# Side-chain choices in a nanobody against ribosomal protein bS18

The target is bS18, a protein of the small subunit of the bacterial ribosome. The site spans helices and loops, mixing many basic side chains with a few acidic ones and a hydrophobic patch.

Target sequence: MATRKRIFPRQKVCRFCADKKLVIDYKEVRTLRNFVTERGKIIPRRIYGNCAKHQRKLTDAIKKARQIALLPYSGATQY

Starting nanobody: QVQLQESGGGLVQAGSSLRLACAATGSISGINELGWYRQAPGKQRGMVAIIFRLGFIAYADSVKGRFTISRDNAKNTVYLQMNSLKPEDTATYYCHALLIEDTGDGFDAEDYWGQGTQVTVSS

Co-folded model of the target and the binder:
Amino acid sequence: MATRKRIFPRQKVCRFCADKKLVIDYKEVRTLRNFVTERGKIIPRRIYGNCAKHQRKLTDAIKKARQIALLPYSGATQY
Amino acid sequence: QVQLQESGGGLVQAGSSLRLACAATGSISGINELGWYRQAPGKQRGMVAIIFRLGFIAYADSVKGRFTISRDNAKNTVYLQMNSLKPEDTATYYCHALLIEDTGDGFDAEDYWGQGTQVTVSS
Repeated sequence: MATRKRIFPRQKVCRFCADKKLVIDYKEVRTLRNFVTERGKIIPRRIYGNCAKHQRKLTDAIKKARQIALLPYSGATQY
Repeated sequence: QVQLQESGGGLVQAGSSLRLACAATGSISGINELGWYRQAPGKQRGMVAIIFRLGFIAYADSVKGRFTISRDNAKNTVYLQMNSLKPEDTATYYCHALLIEDTGDGFDAEDYWGQGTQVTVSS
């Protein structure tokens, strides 16, 4: 029979552990935008599977980018 | 509601190239990540290459410079061009889509996986 639904465990792979050339930097807005929703909310580590260290760095960078208006705060749409 | 179908796997000799394709159907406009993972026997599934909705691309260090991910939005297809294949690249390759929905109060996230395509690289 055709497989129309798949039930797989959530793949937990820290992108920053896997790709060491990726830089977590508050000035790298294109990178940071992938880790916030369209409403500007920071996506929890459980969804992407980022390790605790990289998630802390990511959260700190996003908060700093918000403070200097490189990224919107939650509830604002910049696209 | 997203369905993924891989193609392009096979048995090749070291140094050869392969191109994998993953066709996505259904409601794909909301896909947050689309990409490739691989799993060799006895190992955990690992990231190979991911393209985000905003065009950001991540590669595993072990494939960087040899593999290229690309997307054809008109055909709703993501590709993995695999060059300079090594026996260590032998694995089942899975297409993966991550959908994230901001529900205002929290997050809904769904992972979709293809059935997998075997890539075997002989020395």

Residues are numbered sequentially along each chain, not by an antibody scheme. Every structure and every effect on binding here is a computational prediction rather than a measurement. Each mutant is made from, and compared with, the best design so far, called the baseline.

## Across the three binding loops

With I100→Y and D111→N in CDR3, the binder is predicted to hold the target about as before, so the baseline stays. Tyrosine keeps the contacts with target I43 and I47 but trades target Y48 for T37. Neutral N111 loses the salt bridge to target R10. Either both changes matter little or their effects cancel.

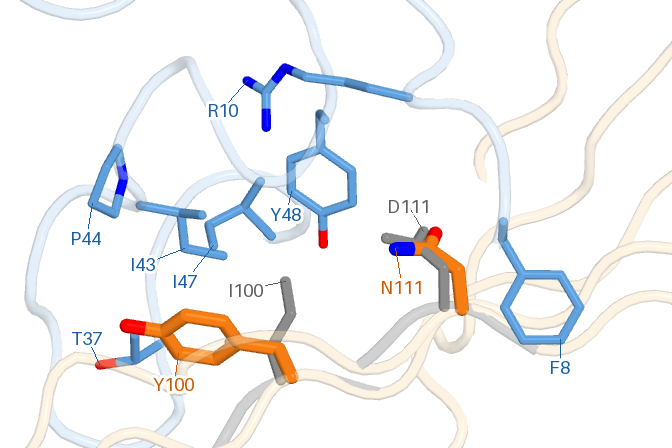
I100→Y and D111→N near target R10, T37, I43, I47 and Y48, with old side chains gray, new ones orange and target residues blue. The close-ups each come from a single predicted structure, whose polar contacts are dashed; the description keeps to bonds found in a majority of the models.

The predicted effect of L54→Y, in CDR2, is beneficial, and this mutant becomes the baseline. Leucine rests against target R33 alone. Tyrosine lies against both R33 and N34, hydrogen-bonds to target E38, and makes backbone hydrogen bonds with target R30 and N34. A broad ring with a polar tip plausibly suits this polar surface.

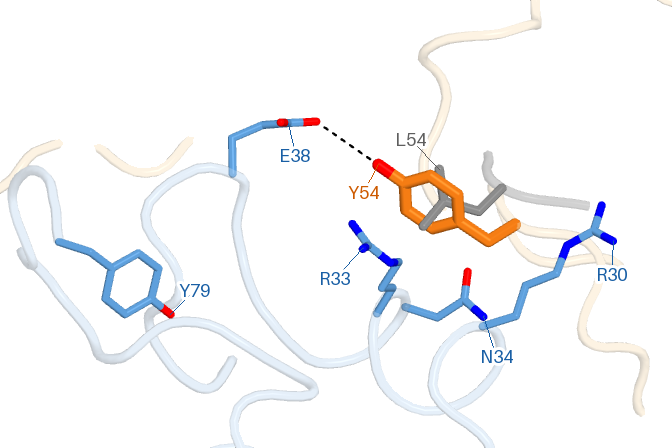
L54→Y with target R30, R33, N34 and E38.

Binding is evaluated for N32→V, in CDR1, which is predicted to hurt and is dropped. Asparagine only grazes target Y48, whereas valine settles against it. However, binder I100 loses its own contact with Y48, and binder D61 loses bonds to target A18 and K20. The new contact may cost more than it returns.

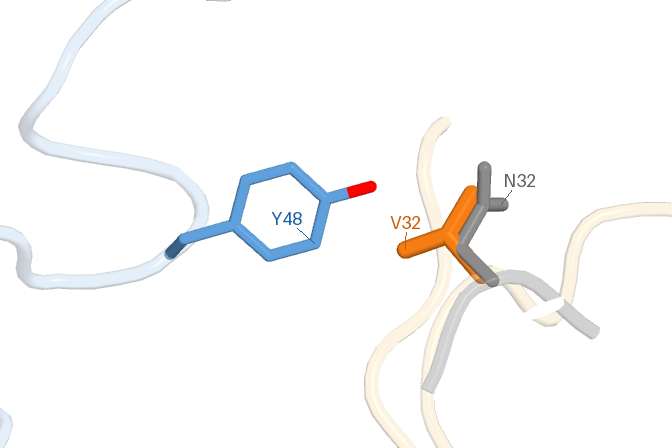
N32→V beside target Y48.

Once F56→T in CDR2 and F107→I in CDR3 are introduced, the modelled binder binds more tightly, and both are kept. Threonine gives up the ring's contacts with target F16, L22 and F35, but stays against T31 and adds a hydrogen bond to it. I107 retains target T37, K41 and P44 while exchanging I43 for I47. Elsewhere, binder Y37 and I50 engage target R15. Neither mutation can be credited alone.

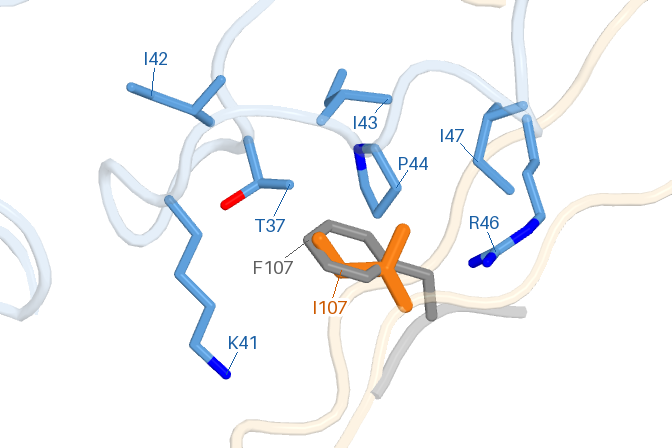
F107→I among target T37, K41, I43, P44 and I47.

## Acidic residues of CDR3 and the CDR2 tip

No effect on affinity is expected from D105→G, and the baseline stands. Neither residue makes a lasting target contact from this CDR3 position, so removing the charge appears to cost nothing.

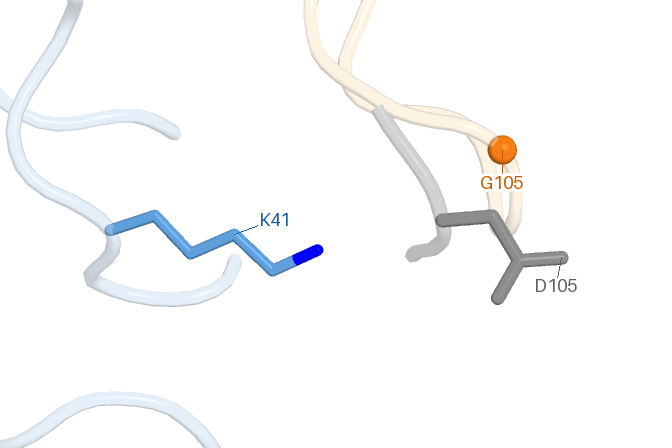
D105→G with target K41.

Evaluation of E110→H, also in CDR3, predicts neither help nor harm, and it is not kept. Glutamate merely brushes target R4 and R6, and histidine finds no stable partner. Binder D111 gains a salt bridge to target K12 without evident benefit.

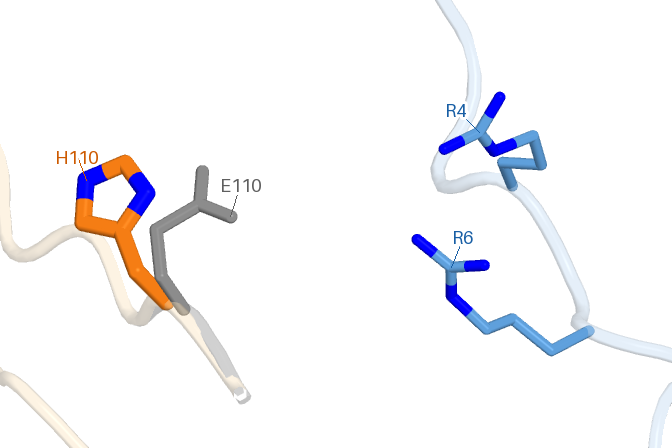
E110→H with target R4 and R6.

With Y54→V, the binder is predicted to bind more loosely, so tyrosine stays. The short valine contacts target R30 instead of R33 and N34. Binder R53 also loses its backbone hydrogen bond with target N34, and binder T56 shifts from target T31 to N34. The tyrosine may help seat the surrounding loop.

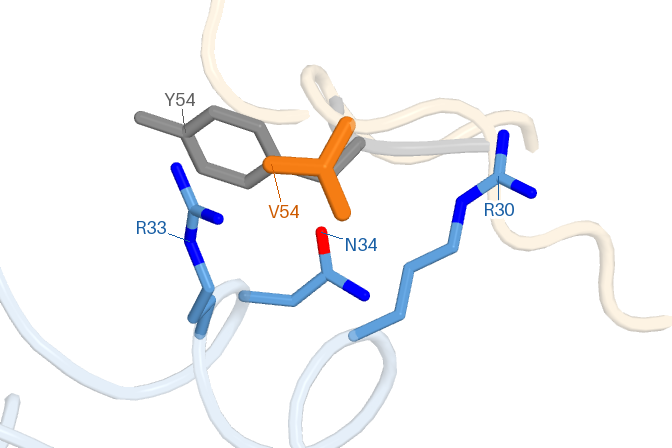
Y54→V with target R30, R33 and N34.

The computed effect of D102→S in CDR3 is negligible, leaving the baseline unchanged. Aspartate forms salt bridges with target R39 and K41 and a hydrogen bond to T37, while serine scarcely reaches T37. The contacts do not explain why losing so much matters so little.

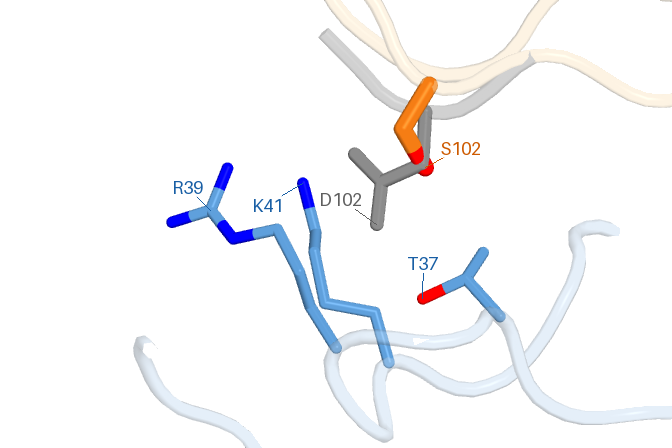
D102→S with target T37, R39 and K41.

## Position 32 in CDR1, with sites in CDR2 and CDR3

Binding is evaluated for N32→Y, which helps in the model and joins the baseline. Where asparagine skims target Y48, tyrosine lies against target N34 and I43, probably thanks to its longer reach. Binder L98 also gains contact with target I47, and binder D111 pairs with target K12.

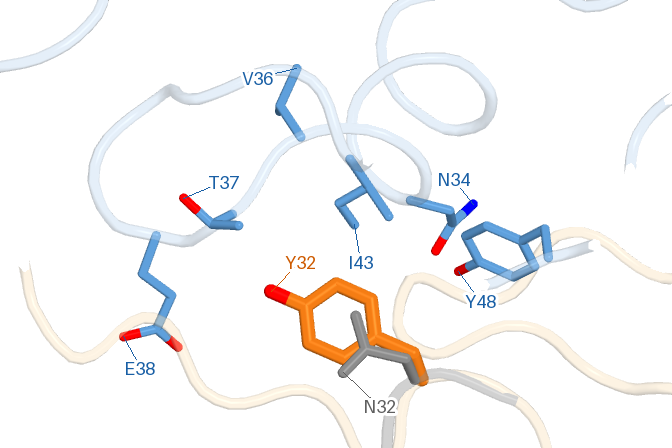
N32→Y with target N34, I43 and Y48.

Once Y32→H and the CDR3 mutation T103→S are made, predicted binding is looser, and neither is kept. The smaller histidine ring makes only glancing contacts with target N34, I43 and their neighbors. Binder position 103 hardly meets target R39 before or after, so the lost tyrosine packing is the likelier cause, though it is not isolated.

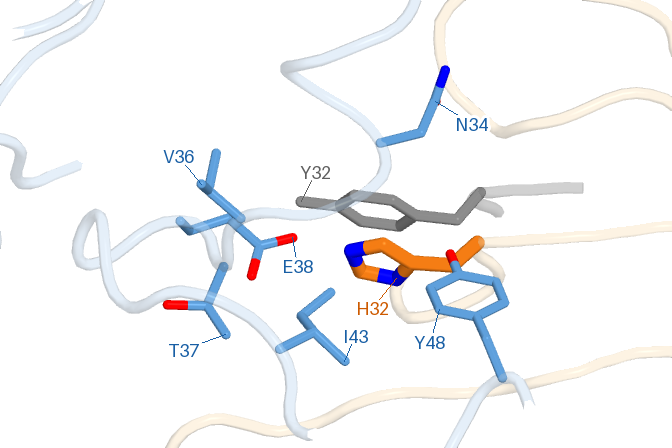
Y32→H with target N34, V36, E38, I43 and Y48.

The predicted effect of A58→Y in CDR2, together with T103→Q, is strongly detrimental, and the baseline stays. Alanine sits against target D19. Tyrosine spreads onto target R15 and A18 as well, while binder M47 loses both and binder Y37 loses its hydrogen bond to R15. Since Q103 still only grazes target R39, crowding at position 58 is a reasonable but unproven explanation.

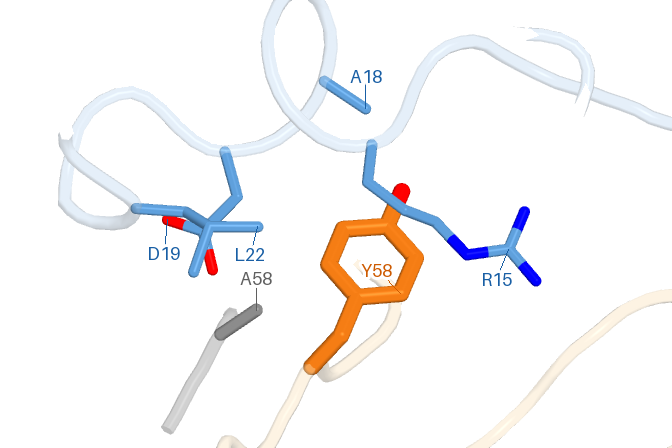
A58→Y with target R15, A18, D19 and L22.

Binding is evaluated for Y32→F with A109→H in CDR3, a pair predicted to hurt greatly and therefore discarded. Phenylalanine loses target N34 and I43 and finds no steady replacement, while H109 touches target I47 as alanine does. The hydrogen bonds from binder Y37 and T56 also disappear. The missing hydroxyl, the added bulk at 109, or both could be responsible.

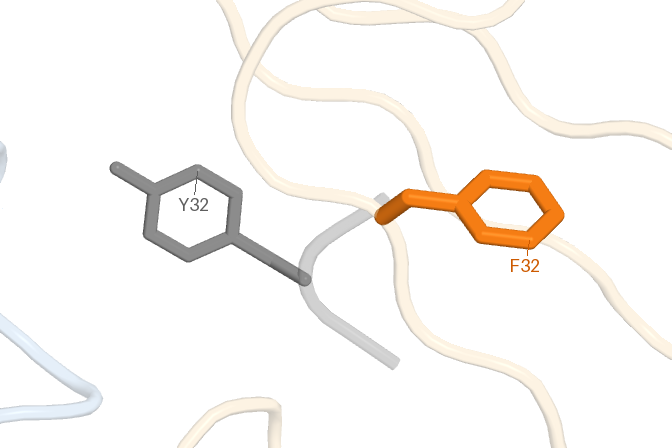
Y32→F with the old binder overlaid on the new pose and no target residue close enough to draw.

With Y32→L alone, the binder is expected to bind far more loosely, so Y32 remains. Leucine leaves target N34 and I43 for Y48, the same partner valine takes, and binder D61 loses its hold on target K20. Hydrophobicity alone seems insufficient here, and tyrosine's length, ring and polar tip may all contribute.

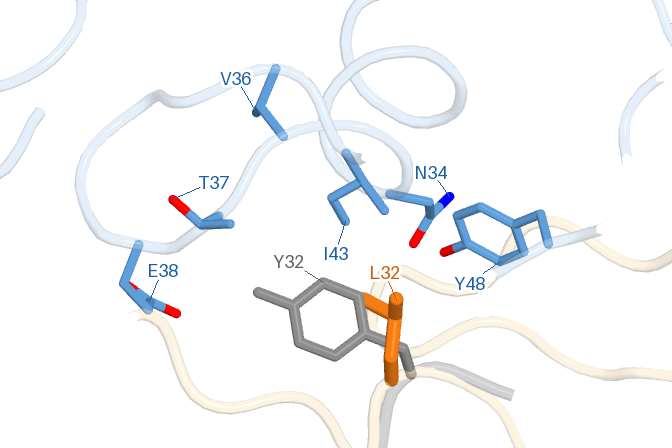
Y32→L with target N34, I43 and Y48.

## Loop residues facing the target's charged side chains

The modelled effect of F52→M with R53→H, both in CDR2, is detrimental, and the pair is dropped. Methionine preserves the contacts with target R15, N34 and F35 but loses Y48. Histidine keeps the backbone hydrogen bond with target N34 but lacks arginine's salt bridge to E38. Either loss could matter, as could the broken hydrogen bond between binder Y37 and target R15.

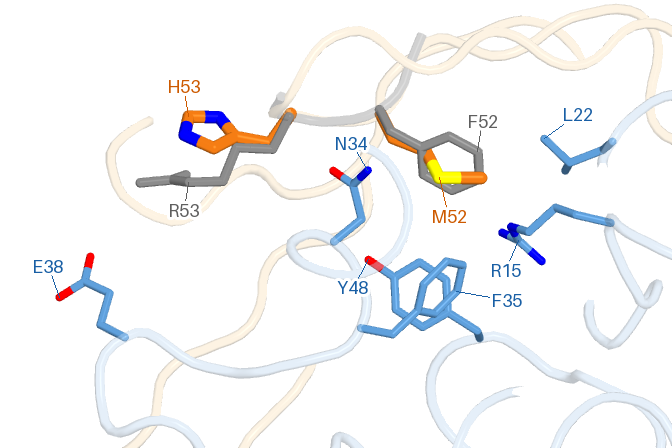
F52→M and R53→H with target R15, N34, F35, E38 and Y48.

Evaluation of T103→K predicts essentially unchanged binding, and threonine stays. Both side chains make only slight contact with target R39, which may be why an added positive charge is tolerated near an arginine.

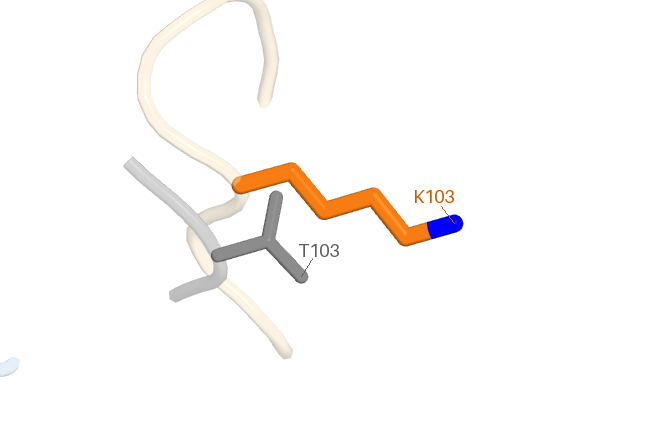
T103→K, with no target residue near enough to be shown.

Once R53→I and the CDR3 mutation G104→D are in place, predicted binding loosens, and neither is carried forward. Isoleucine touches target N34 but loses both the backbone hydrogen bond there and the salt bridge to target E38. D104 exchanges glycine's backbone hydrogen bond with target K41 for a salt bridge to R39, which binder D102 loses in turn. Both mutants lacking R53 fare worse, suggesting that its charge is useful, although each carries a second mutation.

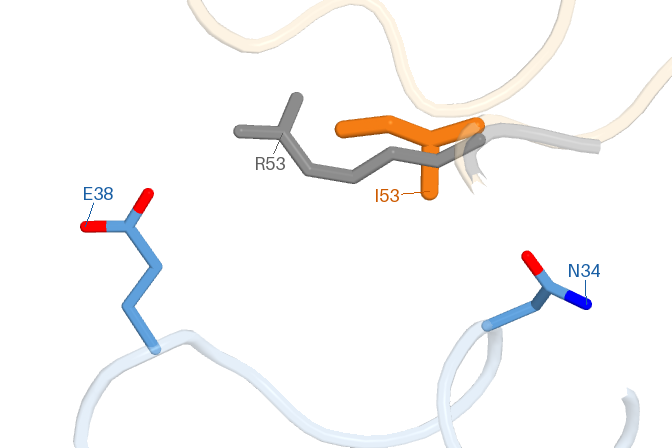
R53→I with target N34 and E38.

The predicted effect of E33→K in CDR1 is strongly detrimental, so glutamate is retained. E33 forms a salt bridge with target R15, whereas lysine only brushes target Y48. Binder M47 and D61 also lose interactions with target A18. Reversing the charge probably turns attraction into repulsion and unsettles nearby framework contacts.

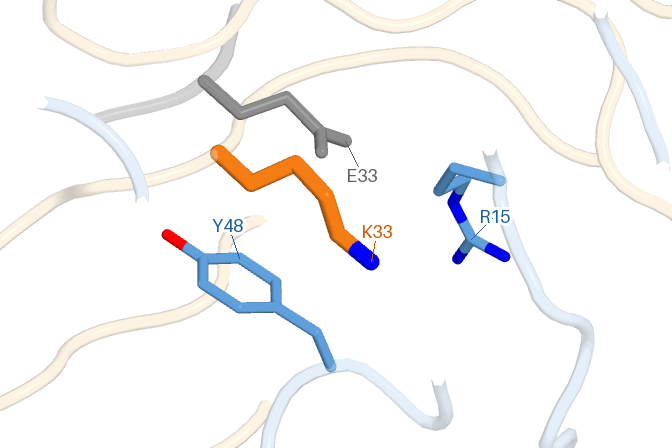
E33→K with target R15 and Y48.

## The whole interface

The best design carries N32→Y, L54→Y, F56→T and F107→I. It is predicted to bind far better than the starting nanobody, and its interface is modelled with confidence.

Final sequence: QVQLQESGGGLVQAGSSLRLACAATGSISGIYELGWYRQAPGKQRGMVAIIFRYGTIAYADSVKGRFTISRDNAKNTVYLQMNSLKPEDTATYYCHALLIEDTGDGIDAEDYWGQGTQVTVSS

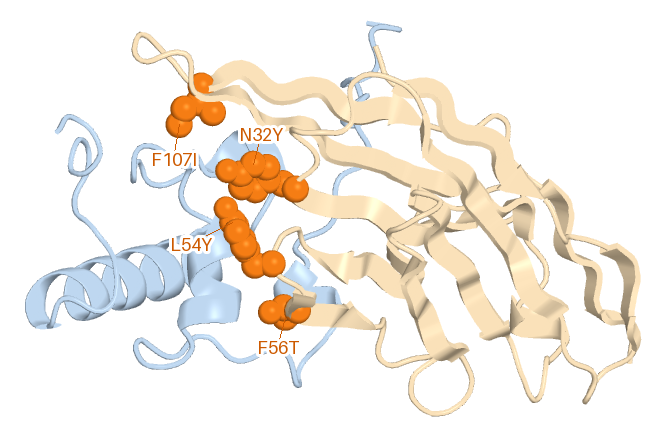
The final complex, with the target pale blue, the binder pale orange and side chains that differ from the start as orange spheres.

Around target R15, the predictions favor an acidic residue at binder position 33, accompanied by binder Y37, M47, I50 and F52. Around target N34, they favor tyrosines at binder positions 32 and 54, each supported by single mutations. Paired mutations give weaker support to an aromatic ring at 52, arginine at 53 opposite target E38, a small residue at 58, and T56 together with I107. Nonpolar binder residues L98, I100, I107 and A109 cover the patch formed by target I43, I47 and Y48.

The predictions argue against a positive charge at binder position 33, aliphatic replacements for either tyrosine and, less certainly, bulk at 58 or 109. The single mutations tried at 102, 103, 105 and 110 make little difference, so even against this basic target, an acidic side chain appears valuable only in particular places.